The target was an SF4 helicase domain-containing protein: MIFLAGSEASGKTKKAFAYGWKERKTSEDGVLLFSLQHEKKEMWKILQSMYGQEELSKIEIDDTPAIMVERMAEIIAQKAENGAISVFVIDEVPMMTSRKNFTDRKEELRYMIGLLKKCEKKERVVIVAVIPVSKYCTEMQKKKEVSTCYGEIEKPENCLVFV

The starting minibinder was: MSKTLIYFEETLPVKDVEDALEYAEEFIEKIRELLNDDDENFRVKIHQEGDIINVAIKSDDIYGVFRIDPKEKRFKFFLARD

The predicted pose of the binder on its target:
Amino acid sequence: MIFLAGSEASGKTKKAFAYGWKERKTSEDGVLLFSLQHEKKEMWKILQSMYGQEELSKIEIDDTPAIMVERMAEIIAQKAENGAISVFVIDEVPMMTSRKNFTDRKEELRYMIGLLKKCEKKERVVIVAVIPVSKYCTEMQKKKEVSTCYGEIEKPENCLVFV
Amino acid sequence: MSKTLIYFEETLPVKDVEDALEYAEEFIEKIRELLNDDDENFRVKIHQEGDIINVAIKSDDIYGVFRIDPKEKRFKFFLARD
């Protein structure tokens, strides 16, 4: 499972999708984007600026707000069984929730990421997961601000950072 | 780095999904007031999966997600700055 961490803007979304596009098993395979930050219509406009009609026909978008990770795993399994989708892009991980209850968000994020890693291995697909980096990161470190959702997850070993 | 501003979970005395939707709408308005935000900057989306209500909130660089489960009588919420 590959993580892409970056500051906000369409730059990280485009980069994450482009990375996932190259990770397809074959040029005939498609990508499903879980668009948790952008509405489907908005996201299609972005993708139309990147690709032609043949490429676009191989792209699916699920913009279910605050999707539960268990539901996401079900969708991944269904699409992988179909054989037409080999890559799944999640923009962004902190916008997910889960059916389970936890004492803190760090435990929930660990659970959700663990579930997706198992799903990736079982279904033999590629998951590209976007993680935000605060635009205020340097300033917040100086001010000793309270915990952040992202700051409760150590940077994953398999992570690309865009700033 | 992104920072979590608020995270909590609690028991919520909702009876069914309709009661949960009403609570969700009230809570969304409280968050709008907390963020002191105009309608055009405050975006909210509600999704129902079975009896569970999931809500995504975005305002500028602040975002949040909450879930209400009327069967478990559970409410889960977090808010973070990007």

All structures and effects were computed rather than measured, with each outcome drawn from a comparison of predicted interfaces.

## Step 1: K45R+I52N

On the binder's second strand, K45 lay against target E39 and P65, while I52 on the third strand touched target M68. The K45R+I52N mutations were predicted to boost affinity, and the variant became the current lead.

R45 kept the packing and added a salt bridge to target D63 and hydrogen bonds to the target backbone at L36 and D63. N52 still touched M68. Arginine's ability to donate several hydrogen bonds may explain the gain, though neither mutation was tested alone.

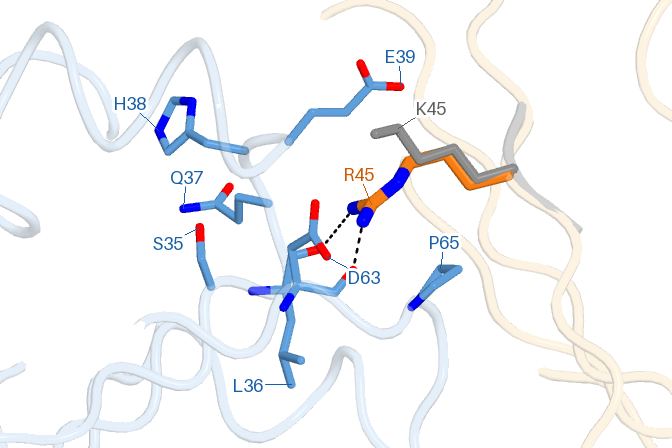
K45R, with the old side chain in gray, the new one in orange and target residues, including L36, E39, D63 and P65, in blue. Only one of the repeated predictions is pictured each time, with dashes for its possible hydrogen bonds; a bond that most other predictions lack is treated as absent in the text.

## Step 2: A56M+V65F

Binder A56 on strand 3 grazed target P65, A66 and M95, and V65 on strand 4 rested against target A66, M95 and T97. Here A56M+V65F lowered predicted binding, and the current lead stayed.

M56 reached target P65 and M95, but F65 exchanged M95 for target R105, and binder K58 lost a salt bridge to target E8. Two larger side chains may have crowded this patch.

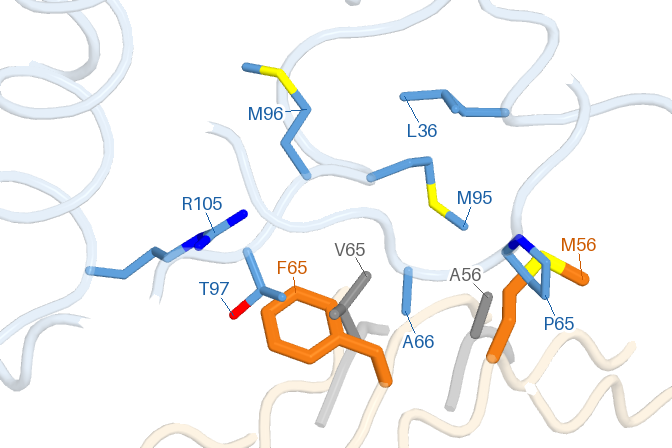
A56M+V65F beside target P65, A66, M95, T97 and R105.

## Step 3: E9Q+E49W

Binder E9 on strand 1 touched target N101 and hydrogen-bonded to the F102 backbone. E49 on strand 2 contacted target M68 and R71 and formed a salt bridge with R99. By the model's reckoning, the E9Q+E49W variant was a far weaker binder than the current lead.

It could not be placed reliably, so its contacts were unknown. Replacing an acid with a bulky ring near two target arginines was one plausible cause.

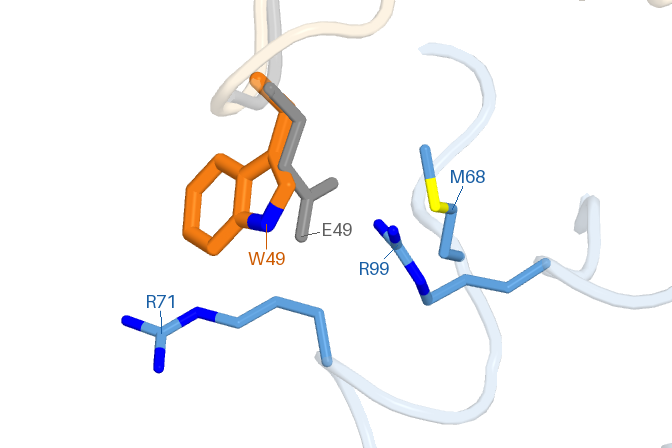
E49W with target M68, R71 and R99.

## Step 4: M1A+E9D

The binder's N-terminal M1 touched target C137, while E9 engaged target N101 and F102. The M1A+E9D variant's predicted affinity increased, and both mutations were kept.

A1 made no lasting contact, and D9 only brushed N101 and F102. Elsewhere, the binder loop holding D60 and D61 gained hydrogen bonds to target K135 and Y136 and a salt bridge to K135. The benefit may therefore have been indirect.

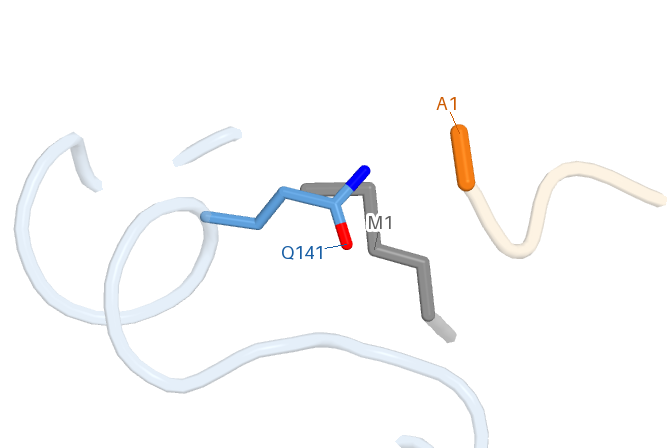
M1A near target Q141, with the old binder laid onto the new pose.

## Step 5: R45V+E72K

Binder R45 now formed salt bridges with target E39 and D63, whereas the binder's loop residue E72 scarcely reached target N101. The R45V+E72K variant showed far poorer modelled binding and was dropped.

No dependable pose emerged. Valine has neither arginine's reach nor its charge, which suggested a loss at the acidic patch, although E72K may have contributed.

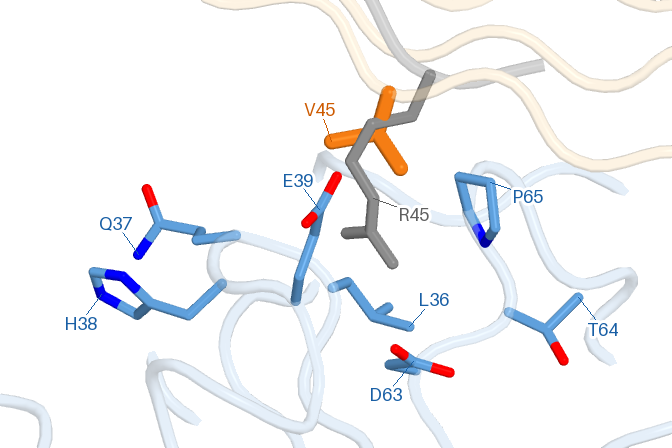
R45V among target L36, E39, D63 and P65.

## Step 6: A1M+Y7F+A56G

Binder A1 had no stable partner, Y7 on strand 1 leaned on target D104 and R105, and A56 skimmed target P65, A66 and M95. The A1M+Y7F+A56G mutations were predicted to compromise affinity and were not kept.

F7 retained the ring's packing and added target T103, while M1 and G56 made only glancing contacts. Binder E49, N52 and D60 lost interactions with target R99, M68 and K135, respectively. These scattered losses implicated no single mutation.

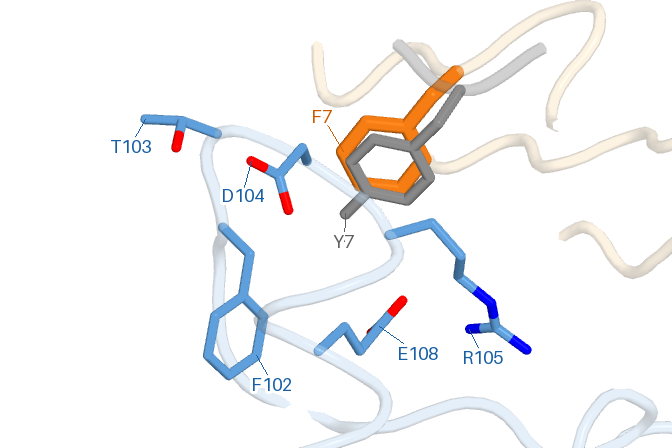
Y7F beside target F102, T103, D104 and R105.

## Step 7: A56L+E72F

Binder A56 sat lightly against the patch around target P65, and E72 had only a faint contact with target N101. Here A56L+E72F sharply lowered computed binding.

L56 pressed against P65, F72 found no steady partner, and the binder shifted, losing polar links to target Q37, R99 and K135. As with A56M, a larger residue may have been hard to accommodate at position 56.

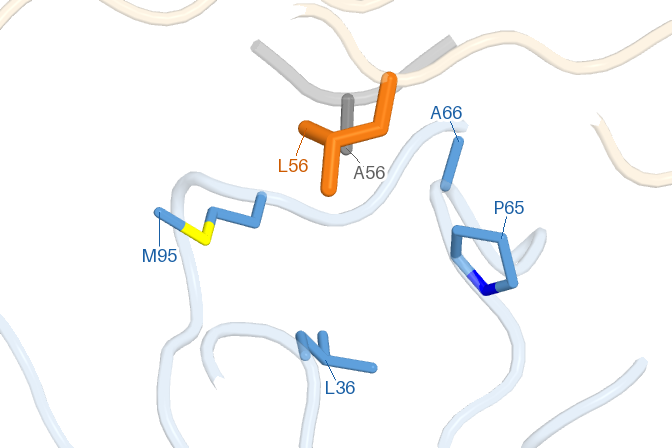
A56L with target L36, P65, A66 and M95.

## Step 8: R43K+N54L+D60K

Binder R43 on strand 2 had no lasting contact. N54 on strand 3 touched target A66 and hydrogen-bonded to its backbone, and the binder's loop residue D60 made a backbone hydrogen bond with target K135. The model judged R43K+N54L+D60K a stronger binder than the current lead, which it replaced.

L54 lay against A66, while K43 and K60 had no steady partners. Binder T4 and D9 gained hydrogen bonds to target E152 and the F102 backbone, and E49 switched its salt bridge from target R99 to R71. Binder R45 lost its salt bridge to D63, and K58 its bond to target Q37. Leucine plausibly suited the nonpolar surface at A66, but its share of the gain was unresolved.

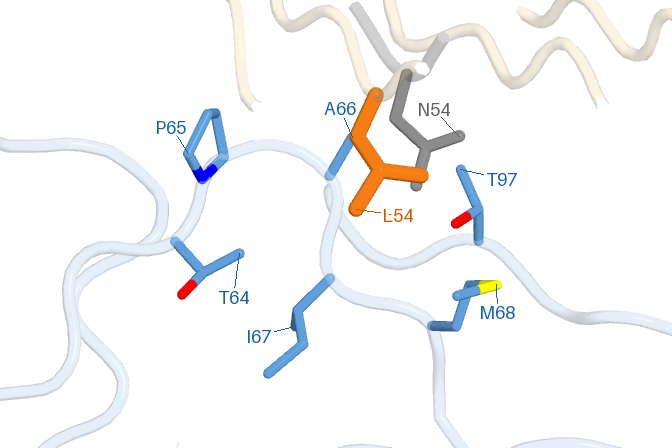
N54L beside target P65, A66, M68 and T97.

## Step 9: A1T+E49Q

Binder A1 grazed target S134 and T148, while E49 rested on target M68 and paired with the charge of R71. The A1T+E49Q variant's predicted affinity decreased steeply, leaving the current lead in place.

Q49 preserved the packing but not the salt bridge. Binder T1 reached target M140, and S2 bonded to the target backbone at G151. Because glutamine is close to glutamate in shape, the lost charge was the likelier cause, consistent with step 3.

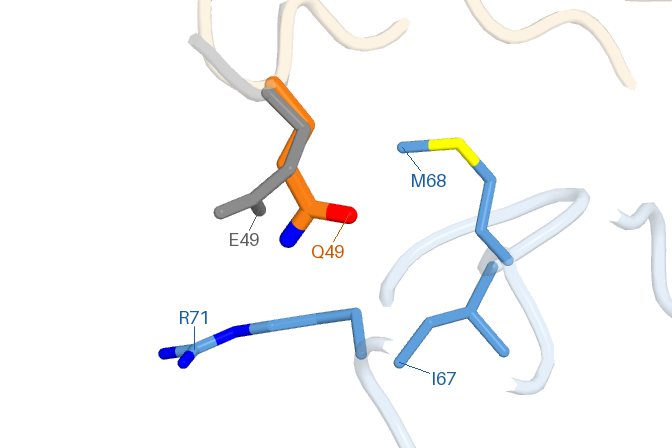
E49Q with target I67, M68 and R71.

## Step 10: Y7F+Y63L+V65T

Binder Y7 now hydrogen-bonded to the target F102 backbone and lay along T103, D104 and R105. On strand 4, Y63 covered target P94 and M95, and V65 met target A66, M95 and T97. The Y7F+Y63L+V65T variant showed much poorer predicted binding.

F7, lacking the hydroxyl, lost the hydrogen bond and merely brushed T103. L63 lost P94, and T65 lost T97. Thinner contact at all three sites probably added up.

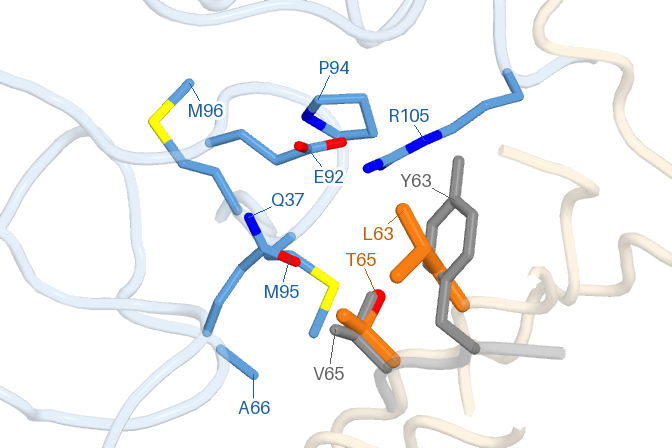
Y63L+V65T near target A66, P94 and M95.

## Step 11: A1M+Y63L

In the unchanged lead, A1 skimmed target S134 and T148, and Y63 spanned target P94 and M95. The A1M+Y63L mutations severely compromised modelled affinity.

M1 reached P94 and formed a backbone hydrogen bond with target G151, but L63 again held only M95, and binder Y7 lost its bond to target F102. Leucine seemed a poor substitute for the broad tyrosine ring, although A1M could also have been costly.

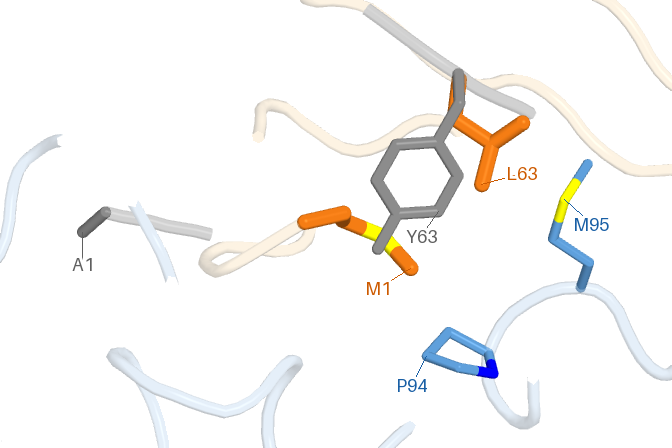
A1M+Y63L at target P94 and M95, with the old binder laid onto the new pose.

## Step 12: R45H+Y63L+K76H

Binder R45 bonded to the target backbone at L36 and D63, and Y63 covered target P94 and M95. K76 on strand 5 hydrogen-bonded to target S98 and K100 and formed a salt bridge with E108. Here R45H+Y63L+K76H greatly lowered predicted binding.

H45 traded its backbone bonds for a bond to target E39, L63 lost P94, and H76 moved to target N101 and F102. Histidine, shorter and mostly neutral, probably could not stand in for the long cationic side chains.

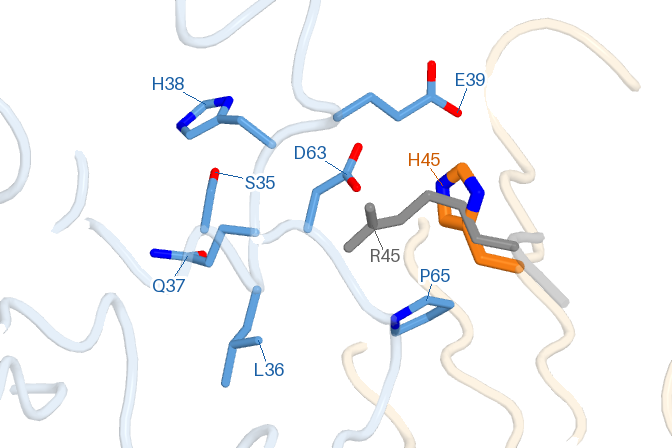
R45H among target L36, E39, D63 and P65.

## Step 13: R45H+N52L

Binder R45 held the backbone of target L36 and D63, and N52 touched target M68. By the model's reckoning, R45H+N52L was a much weaker binder than the current lead.

H45 lay against target E39, D63 and P65 without hydrogen bonds, and L52 hardly reached M68. Binder E49 and L54 also lost packing against target M68 and A66. Both variants carrying H45 lacked arginine's backbone bonds, suggesting that these mattered.

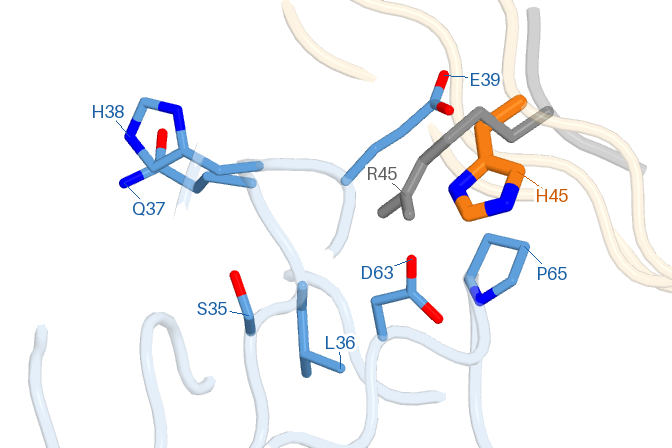
R45H beside target L36, Q37, E39, D63 and P65.

## Step 14: S2D+Y7D

Near the binder's N-terminus, S2 brushed target P132, T148 and G151, while Y7 engaged the target from F102 to R105. The S2D+Y7D variant's computed affinity decreased, and it was set aside.

D2 had no stable contact, and D7 only grazed T103. Binder T4 and D9 also lost their hydrogen bonds to the target. Aspartate was probably too short to replace tyrosine's ring and hydroxyl.

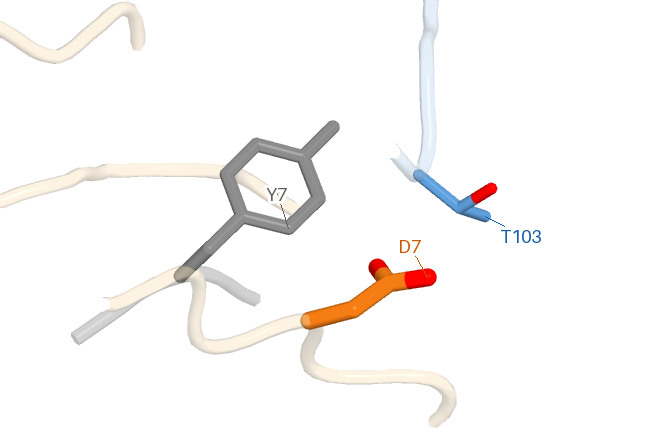
Y7D near target T103, with the old binder laid onto the new pose.

## Step 15: R45Q+L54Y

Besides making its backbone bonds, binder R45 lay across target E39 and P65, and L54 sat on target A66. The R45Q+L54Y variant showed far poorer predicted binding.

Its placement was too uncertain to read contacts from. Glutamine may have weakened the hydrogen bonding at position 45, or tyrosine may have been too large at 54.

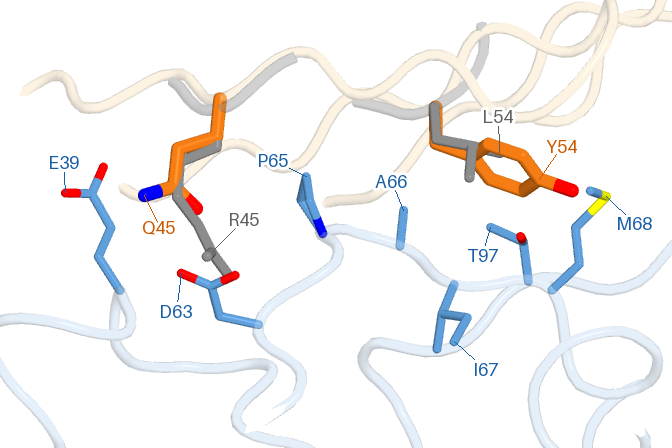
R45Q+L54Y near target E39, D63, P65, A66 and M68, with the variant laid onto the earlier design's pose.

## Step 16: L5T+R67K

Binder L5 on strand 1 had no steady partner. R67 on strand 4 touched target M68, T97 and R99 and bonded to the S98 backbone. The L5T+R67K mutations were predicted to boost affinity and were kept.

T5 packed against target E152 and took over the hydrogen bond to it from binder T4. K67 retained M68 and S98, and binder K58 regained its bond to target Q37. A hydroxyl facing the E152 carboxylate was a plausible benefit, though it was not separated from R67K.

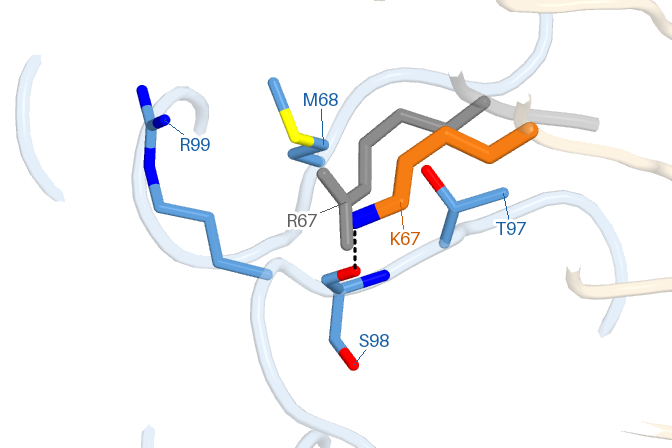
R67K with target M68, T97, S98 and R99.

## What the predictions favored

The best design came from step 16, carried M1A+L5T+E9D+R43K+K45R+I52N+N54L+D60K+R67K, and was predicted to bind far better than the start, with a confidently modelled interface.

Its sequence was: ASKTTIYFDETLPVKDVEDALEYAEEFIEKIRELLNDDDENFKVRIHQEGDNILVAIKSKDIYGVFKIDPKEKRFKFFLARD

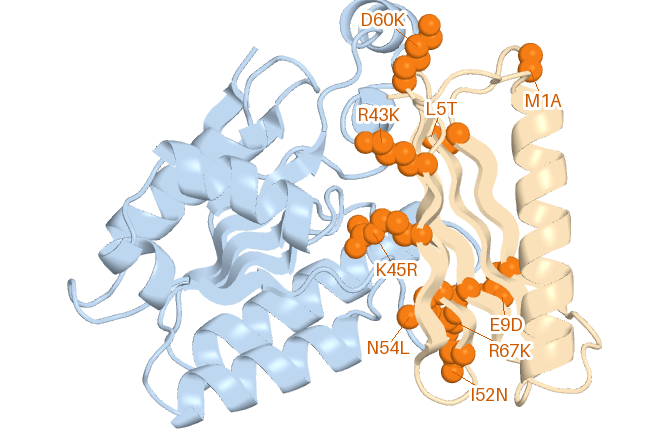
The final complex, with the target in pale blue, the binder in pale orange and side chains that differ from the start as orange spheres.

Because mutations always came in groups, preferences at single positions remained inferences. The predictions favored a binder sheet with a closely fitted nonpolar center: leucine at 54, small alanine at 56, an aromatic tyrosine at 63 and valine at 65, together covering target P65, A66, P94, M95 and T97.

Around that center, they favored polar side chains matched to particular partners. Arginine at binder position 45 reached the target backbone at L36 and D63, and glutamate at 49 paired with target R71. Tyrosine at 7 and aspartate at 9 bonded to the target F102 backbone, and threonine at 5 to target E152. Lysines at 67 and 76 held the target S98 backbone, with K76 also pairing with target E108.

The changes to avoid, as the predictions had it, were shortening binder R45 or K76, neutralizing E49, stripping Y7 of its hydroxyl or ring, replacing Y63 with leucine, and crowding the center with larger residues at 56 or aromatic rings at 54 and 65.